# Fitting an antibody to a LytR/AlgR family response regulator

This site poses a problem of mixed chemistry. Aromatic and aliphatic side chains on its strands lie among asparagine-rich loops and charges of both signs, so a binder must cover greasy surface while replacing the water it strips from polar groups. The target is a LytR/AlgR family response regulator transcription factor from an unclassified Flavihumibacter, possibly a single domain of it.

Target sequence: MQLHELYIRNNNRRYRVALEDILLVESSNNYCRIHTTAKKSHLVRRPLEDLADKLPAEAFIRIHKSYIIGRSHIQFFEGYNVQVNDKRLPIGRAYYNELMKSMVVF

Starting antibody Fv: VH: EVQLLESGPELVRLGASVKVSCKASGYTFTDYLMYWVKQSHGKSLEWIGYILPENGDTSYNQKFKGKATLTVDKSSSTAFMHLNSLTSEDSAVYYCAREKISFDGPSYTDYWGQGTSVTVSS VL: DIVMTQAAPSVPVTPGESVSISCRSSKSLLSDQGNNDLYWFLQRPGQSPQLLIYRGSNRYSGVPDRFSGSGSGTAFTLRISKVEAEDVGVYYCMQDREDPFTFGGGTKLDVK

Here is the predicted structure of the unmutated complex.
């Protein structure tokens, strides 16, 4: 099944967020902030695991216990960091080796 | 100096509605998520739901969907809980409580209102 | 829903003694981020709940050192060393791992 969007509840409405517009999901505690290309963010009270289970692996990759990033927005990897748009994000120790092995490098 | 001041006790009739308020002071209202919790006499605590004051986003315990409606007024730093179609099972003390929305440190529920007693009479 | 169980509804204690209060969850409270989403609250008579322990073992600011939390996964303990008269009240565990958030049934500390 090809997922194209998320819906975020706000009162009696469900706001559409296109998956291609999601730069990254940042998590702390049981909060997630979904950052989009329009310089908007959406705060949801959900653990990152819930979003990780819903987001398609062909479009998103978990790089840290606190970060999932949109693959189409990755600019470069450098050391233990990745550049996504104007943000430099750490790659977690538990995620580094799997991530490096998954890349096609020339 | 942080304070959550709830509205006073309510004696209401069966089938009526009640609106409980929780006025926040001493902190930035939109930096904290607001919880509502029910405590029936001699019983444990039940989570009703929460509201995110910045945008009004809510989440409800399924048990309270249709019973409780959470709203905020940012200009007065006040959270509200509306209970409809009251029955004797709705008689309880209702608390508001805040949780810090934090990405730089731990998050927890650190301050509670004094509680609002709601008594439903036939 | 995650069921939180406090098997002892009441524990008598003499001031100066130590006591442990147990809490079990029907599902692991350990997150992918390595935190236990378990909290301890005290409700003194006639008062609203107050936070003692967050994330399983961390004391909230101003909570005396005689309170300590331990455990992981599905089994948790609140220990109170050298109990004082003002420790009287009902102790609740709570989880925020999954919605709905749920509380244990409470354990009353009966200080003689």
């Amino acid at each position: 099944m090809q997922l194209h969007e998320l819906y975020i509840r706000n009162n009696n409405r469900r706001y559409r967020v296109a998956l291609e517009d999601i730069l990254l999901v940042e998590s702390s505690n049981n909060y997630c902030r979904i950052h989009t290309t329009a310089k908007k963010s959406h705060l949801v009270r959900r653990p990152l695991e819930d979003l990780a289970d819903k987001l398609p692996a062909e479009a998103f990759i978990r790089i840290h216990k606190s970060y999932i990033i949109g693959r189409s927005h990755i600019q470069f990897f450098e050391g233990y960091n990745v550049q996504v748009n104007d943000k430099r994000l750490p790659i977690g120790r538990a995620y580094y080796n799997e991530l490096m092995k998954s890349m096609v490098v020339f | 100096e942080v304070q959550l001041l709830e509205s006073g006790p309510e004696l209401v009739r069966l089938g009526a509605s009640v609106k409980v308020s929780c006025k926040a002071s001493g902190y930035t209202f939109t930096d904290y998520l607001m919880y509502w919790v029910k405590q029936s006499h001699g019983k444990s605590l039940e989570w009703i739901g929460y509201i995110l004051p910045e945008n009004g986003d809510t989440s409800y315990n399924q048990k309270f969907k249709g019973k409780a409606t959470l709203t905020v007024d940012k200009s007065s730093s006040t959270a509200f809980m509306h209970l409809n179609s009251l029955t004797s099972e709705d008689s309880a003390v209702y608390y508001c409580a805040r949780e810090k929305i934090s990405f730089d440190g731990p998050s927890y529920t650190d301050y509670w209102g004094q509680g609002t007693s709601v008594t439903v009479s036939s | 829903d995650i069921v939180m169980t406090q098997a002892a509804p009441s524990v008598p204690v003499t001031p100066g003694e130590s006591v442990s209060i147990s809490c079990r969850s029907s599902k692991s409270l350990l997150s992918d981020q390595g935190n236990n989403d378990l909290y301890w609250f005290l409700q003194r008579p006639g008062q609203s709940p107050q936070l003692l322990i967050y994330r399983g073992s961390n004391r909230y600011s101003g909570v005396p050192d005689r309170f300590s939390g331990s455990g992981s996964g599905t089994a948790f303990t609140l220990r109170i060393s050298k109990v004082e008269a003002e420790d009287v009240g009902v102790y609740y565990c709570m989880q925020d791992r999954e919605d709905p958030f749920t509380f244990g049934g409470g354990t009353k500390l009966d200080v003689k």

All structures and outcomes here are computed, and none comes from an assay. Binder residues are labelled VH or VL and numbered sequentially along each chain; unlabelled residues are the target's. Each design is compared with its parent, the best design so far.

## 1. VH K100->M

With VH K100->M, predicted binding goes down sharply. This CDR-H3 lysine only grazes Y31, and the variant cannot be placed reliably on the target. So slight a contact does not explain the loss; perhaps the lysine supports the loop's shape.

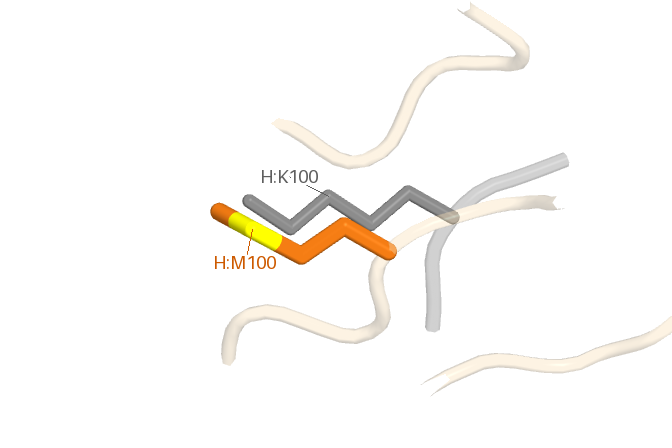
VH K100->M, with no target residue near enough to draw; close-ups show old side chains in gray, new ones in orange and target residues in blue. The close-ups each come from a single predicted structure, whose polar contacts are dashed; some don't hold up in repeat predictions, and the text doesn't count them.

## 2. VH S107->F

For the VH S107->F variant, predicted binding strength shrinks greatly. The CDR-H3 serine lies against N29 and hydrogen-bonds to it through its own backbone. The variant has no dependable pose, possibly because a phenyl ring crowds this close approach.

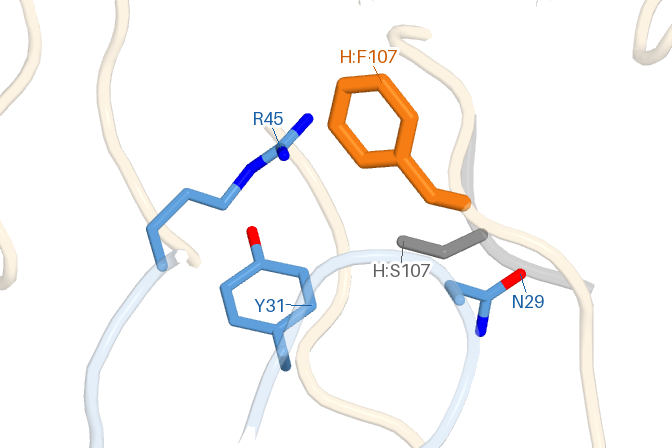
VH S107->F overlaid on the parent's pose, with target N29, Y31 and R45.

## 3. VL D32->K

Next to the parent, the VL D32->K variant is predicted to bind far worse. The CDR-L1 aspartate salt-bridges to R62, and its backbone hydrogen-bonds to E49. Lysine might relieve the like-charge pairing with E49, but no trustworthy pose emerges, suggesting that complementing R62 matters more.

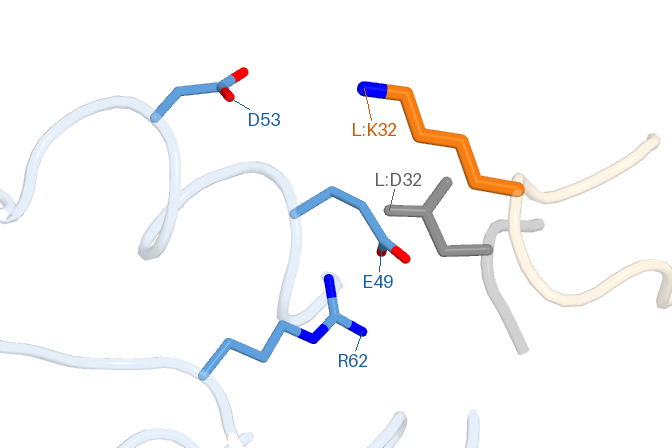
VL D32->K with target E49, D53 and R62.

## 4. VH F103->L

With VH F103->L, modelled binding goes down. The CDR-H3 ring spreads across E26, S27, S28, Y31, C32, R33 and L43. The variant's placement is uncertain, but leucine is probably too small to cover that patch.

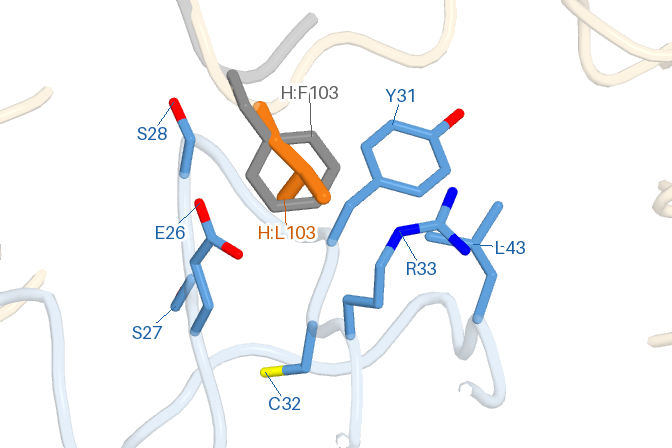
VH F103->L with target E26, S27, S28, Y31, C32, R33 and L43.

## 5. VL D37->N

For the VL D37->N variant, predicted binding strength grows substantially. Both residues hydrogen-bond from CDR-L1 to N30, while VH Y50 loses its bond to the R45 backbone, so the contacts alone do not explain the gain. A neutral amide may be cheaper to remove from water than a carboxylate. This design becomes the parent.

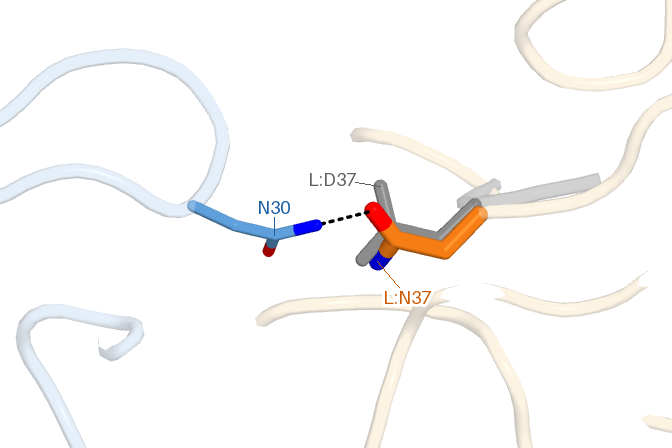
VL D37->N with target N30.

## 6. VL N37->F

Against this parent, the VL N37->F variant is expected to bind far worse. The ring touches N29, N30 and P47 but cannot keep the hydrogen bond to N30. The backbones of VH S102 and VH F103 gain bonds to S28, while bonds to N29 and R45 disappear. The position seems to suit a small, neutral, polar group.

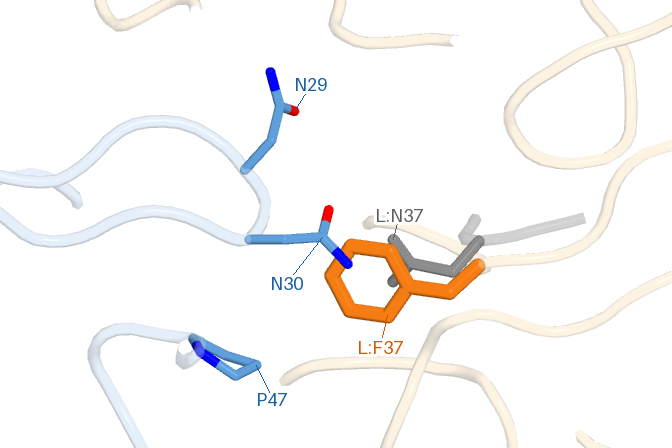
VL N37->F with target N29, N30 and P47.

## 7. VH Y50->D and VH N55->Y

With VH Y50->D and VH N55->Y, computed binding drops steeply. In the parent's CDR-H2, the tyrosine rests against R45 and the asparagine brushes N10, N11 and L43. The variant finds no reliable pose. Either removing one ring or adding the other could be responsible.

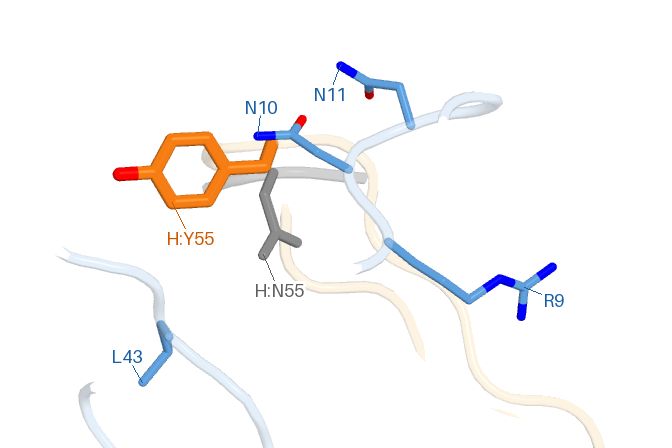
VH N55->Y overlaid on the parent's pose, with target R9, N10, N11 and L43.

## 8. VH I101->L and VL Q33->T

For the variant with VH I101->L and VL Q33->T, predicted binding weakens greatly. The isoleucine fits against Y31 and L43, and the glutamine hydrogen-bonds to S27 and the K65 backbone. Leucine branches differently and threonine has less reach, but with the pose unresolved, neither can be singled out.

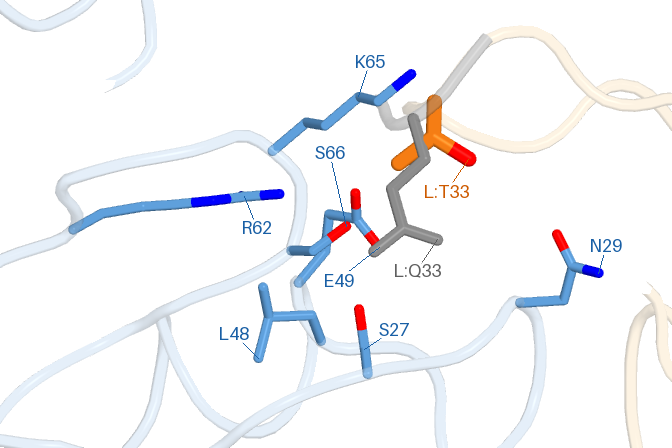
VL Q33->T with target S27, N29, L48, E49, R62, K65 and S66.

## 9. VH F103->L

Next to the parent, which now carries VL N37, the VH F103->L variant is predicted to bind worse. Leucine keeps Y31, C32 and R33 but gives up E26, S27, S28 and L43. Backbone bonds from VH S107 to N29 and VL D96 to R45 also go. This supports the idea that the ring's breadth matters.

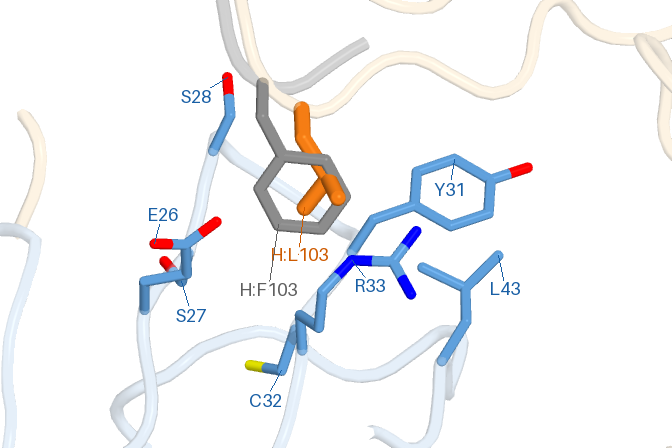
VH F103->L with target E26, S27, S28, Y31, C32, R33 and L43.

## 10. VH F103->W and VH P106->S

With VH F103->W and VH P106->S, predicted binding goes down. Tryptophan covers the same residues as phenylalanine, and serine loses proline's faint touch on N29. CDR-H3 trades backbone bonds to N29 for bonds to S28, and VH E54 gains a salt bridge to R33. The larger ring or the loss of proline's rigidity may shift the loop.

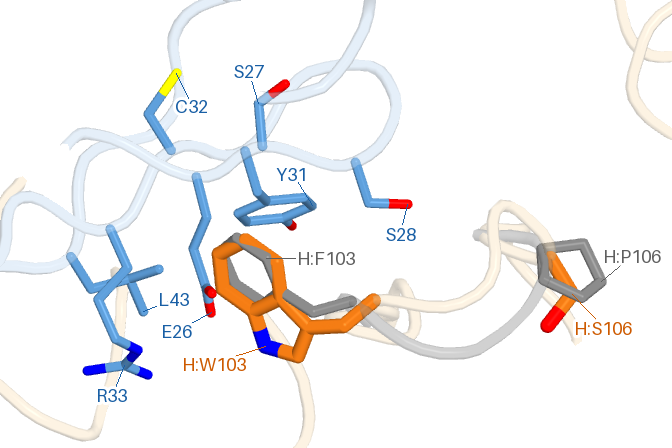
VH F103->W and VH P106->S with target E26, S27, S28, Y31, C32, R33 and L43.

## 11. VH Y50->R and VH E54->Q

For the variant with VH Y50->R and VH E54->Q, modelled binding strength shrinks severely. No dependable pose results. Arginine would put a positive charge where the tyrosine meets R45, a plausible repulsion, though neutralizing the glutamate that skims L43 may also contribute.

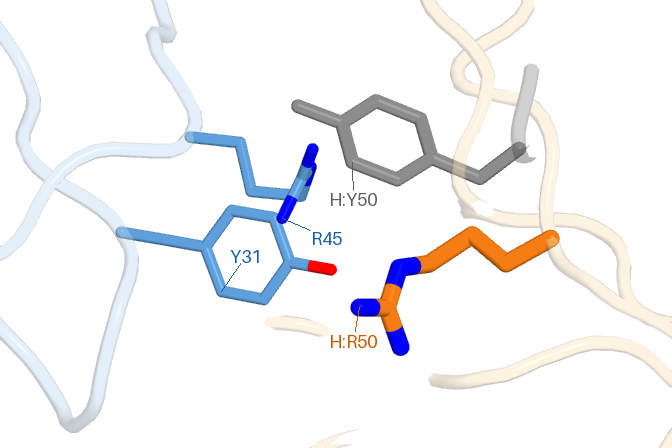
VH Y50->R with target Y31 and R45.

## 12. VH L33->I and VH G105->Y

Compared with the parent, the variant with VH L33->I and VH G105->Y is expected to bind far worse. The CDR-H1 leucine sits against Y31 and R45, and the CDR-H3 glycine backbone hydrogen-bonds to N29. The variant cannot be placed with confidence. Altered branching could spoil the first fit, or added bulk the second.

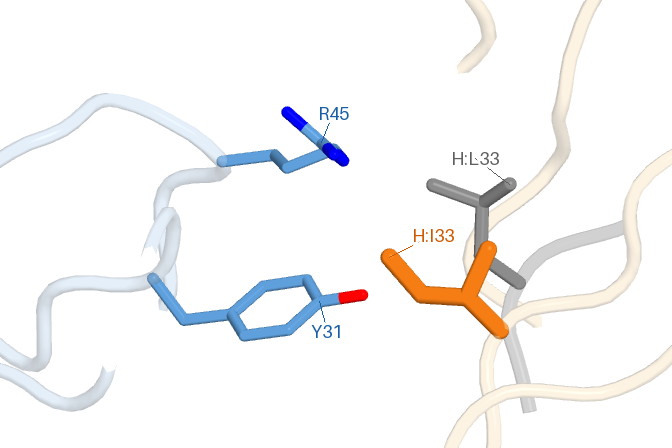
VH L33->I with target Y31 and R45.

## 13. VL Q33->M

With VL Q33->M, predicted binding falls sharply, and no reliable pose remains. Methionine has similar reach but lacks the amide that bonds to S27 and the K65 backbone. Taken with the threonine design, this suggests a need for both length and polarity.

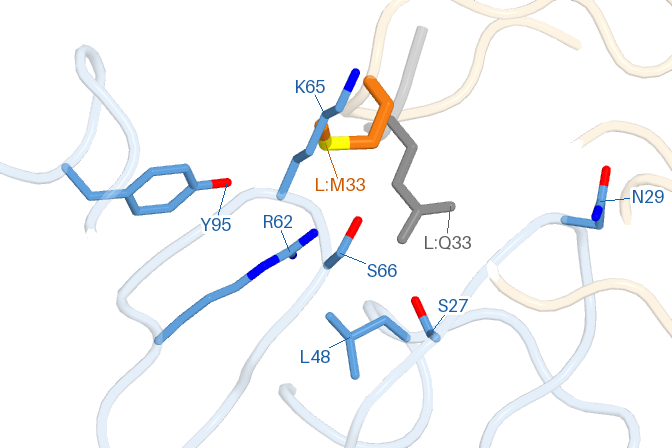
VL Q33->M overlaid on the parent's pose, with target S27, N29, L48, R62, K65, S66 and Y95.

## 14. VH N55->L and VH E99->R

For the variant with VH N55->L and VH E99->R, computed binding strength shrinks greatly, and the pose is unresolved. The CDR-H3 glutamate hydrogen-bonds to Y31 and salt-bridges to R45, so reversing its charge is the likelier culprit. Still, leucine replacing the asparagine near N10 and N11 cannot be excluded.

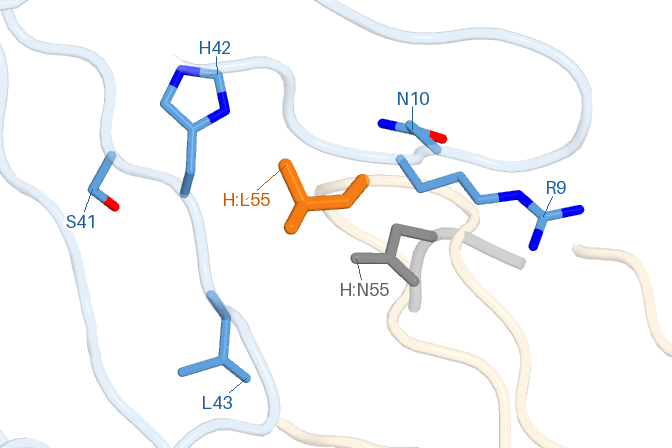
VH N55->L with target R9, N10, S41, H42 and L43.

## 15. VH G56->D and VL S31->N

Next to the parent, the variant with VH G56->D and VL S31->N is predicted to bind better. The CDR-H2 aspartate, like glycine, only brushes N11. In CDR-L1, asparagine hydrogen-bonds to N29, whereas serine merely grazed E49.

Salt bridges appear from VH E54 to R33 and VH D57 to R9, while VH S102 and VH G105 lose backbone bonds to N29. The new polar pairings may outweigh those losses, but neither swap can be credited alone. Both are carried forward.

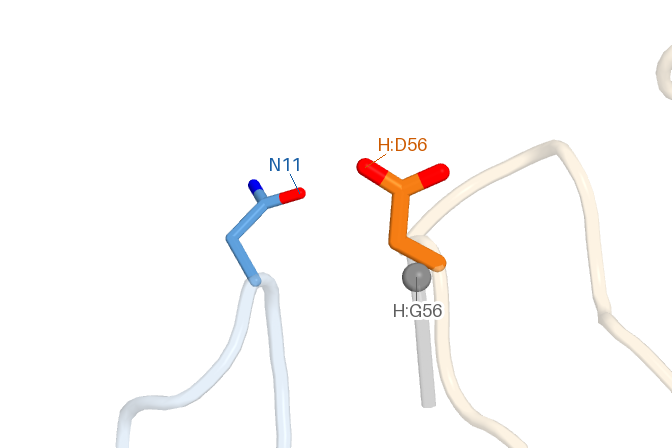
VH G56->D with target N11.

## 16. VH I101->D

With VH I101->D, expected binding goes down steeply, leaving no trustworthy pose. A carboxylate against Y31 and L43 would probably shed water for little in return. Since the design containing leucine here also fares poorly, shape may matter alongside hydrophobicity.

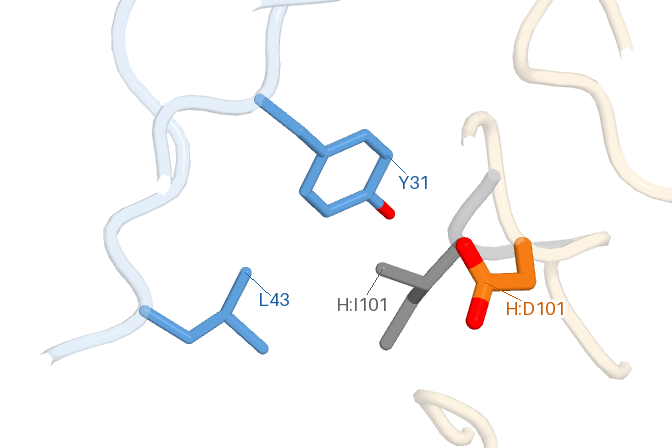
VH I101->D overlaid on the parent's pose, with target Y31 and L43.

## 17. VH D57->E and VH E99->D

For the variant with VH D57->E and VH E99->D, predicted binding weakens greatly. The longer VH E57 loses the R9 salt bridge and only skims nearby residues. The shorter VH D99 keeps its hydrogen bond to Y31 but loses the R45 salt bridge, and VL N35 lets go of N29. Both charges are preserved, so their placement probably matters, though the swaps are not separated.

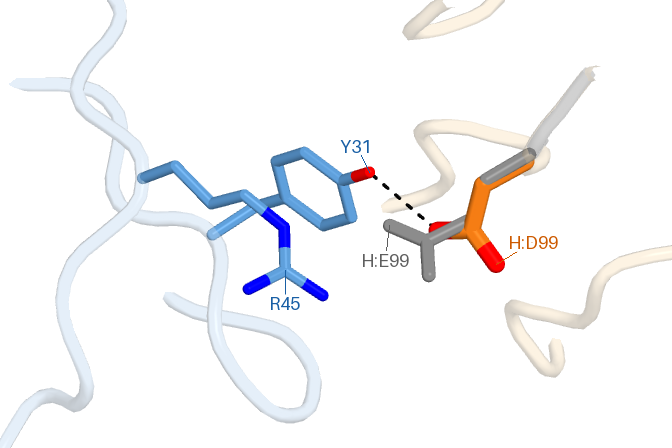
VH E99->D with target Y31 and R45.

## 18. VL F101->W

Next to the parent, the VL F101->W variant is predicted to bind better. Both CDR-L3 rings lie against R45, so no new partner explains the gain. The larger, electron-rich indole may offer arginine more surface or a stronger cation–π interaction. The swap is kept.

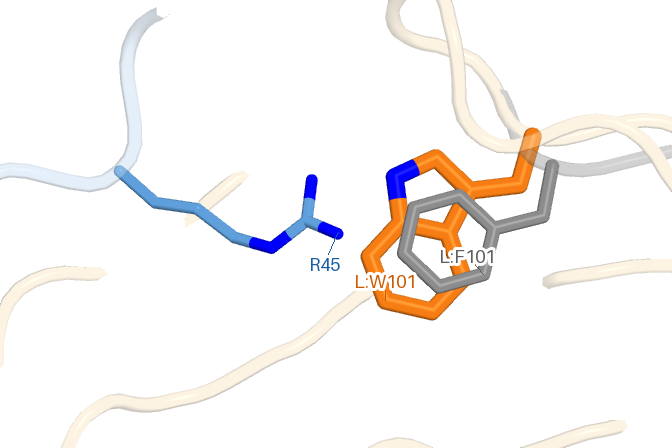
VL F101->W with target R45.

## What this target wants from a binder

Design 18 is the overall best, combining VL D37->N, VH G56->D, VL S31->N and VL F101->W. It has a confidently modelled interface and is predicted to bind far better than the start.

Final antibody Fv: VH: EVQLLESGPELVRLGASVKVSCKASGYTFTDYLMYWVKQSHGKSLEWIGYILPENDDTSYNQKFKGKATLTVDKSSSTAFMHLNSLTSEDSAVYYCAREKISFDGPSYTDYWGQGTSVTVSS VL: DIVMTQAAPSVPVTPGESVSISCRSSKSLLNDQGNNNLYWFLQRPGQSPQLLIYRGSNRYSGVPDRFSGSGSGTAFTLRISKVEAEDVGVYYCMQDREDPWTFGGGTKLDVK

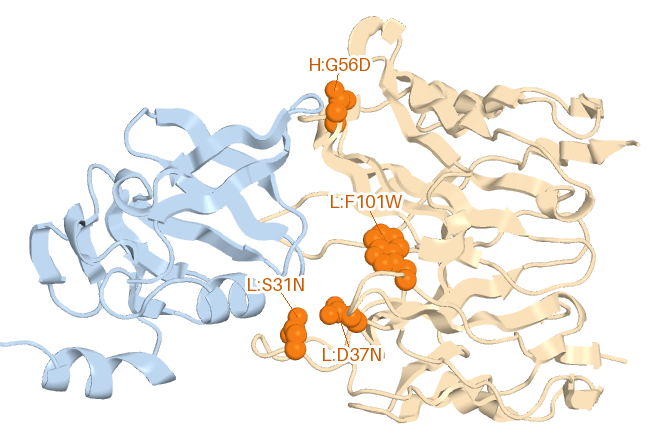
The final complex, with the target pale blue, the binder pale orange and side chains that differ from the start as orange spheres.

The predictions favor close nonpolar cover for Y31 and L43, supplied chiefly by VH I101 and the broad ring of VH F103. Around R45, they favor tryptophan at VL 101 alongside the retained VH Y50, VH L33 and the acids VH E99 and VL D96. VL D32 complements R62, and VL R97 pairs with E49.

At the target's asparagine loop, they favor neutral amides. VL N31, VL N35 and VL N37 all hydrogen-bond to N29 in the final model, while the longer VL Q33 reaches S27 and the K65 backbone.

They disfavor positive charge facing R45 or R62, an acid at VH 101, a ring at VL 37 or VH 107, leucine at VH 103 and methionine at VL 33 or VH 100. Even changing the lengths of paired acids is predicted to be costly, though evidence from double swaps is less specific than that from single ones.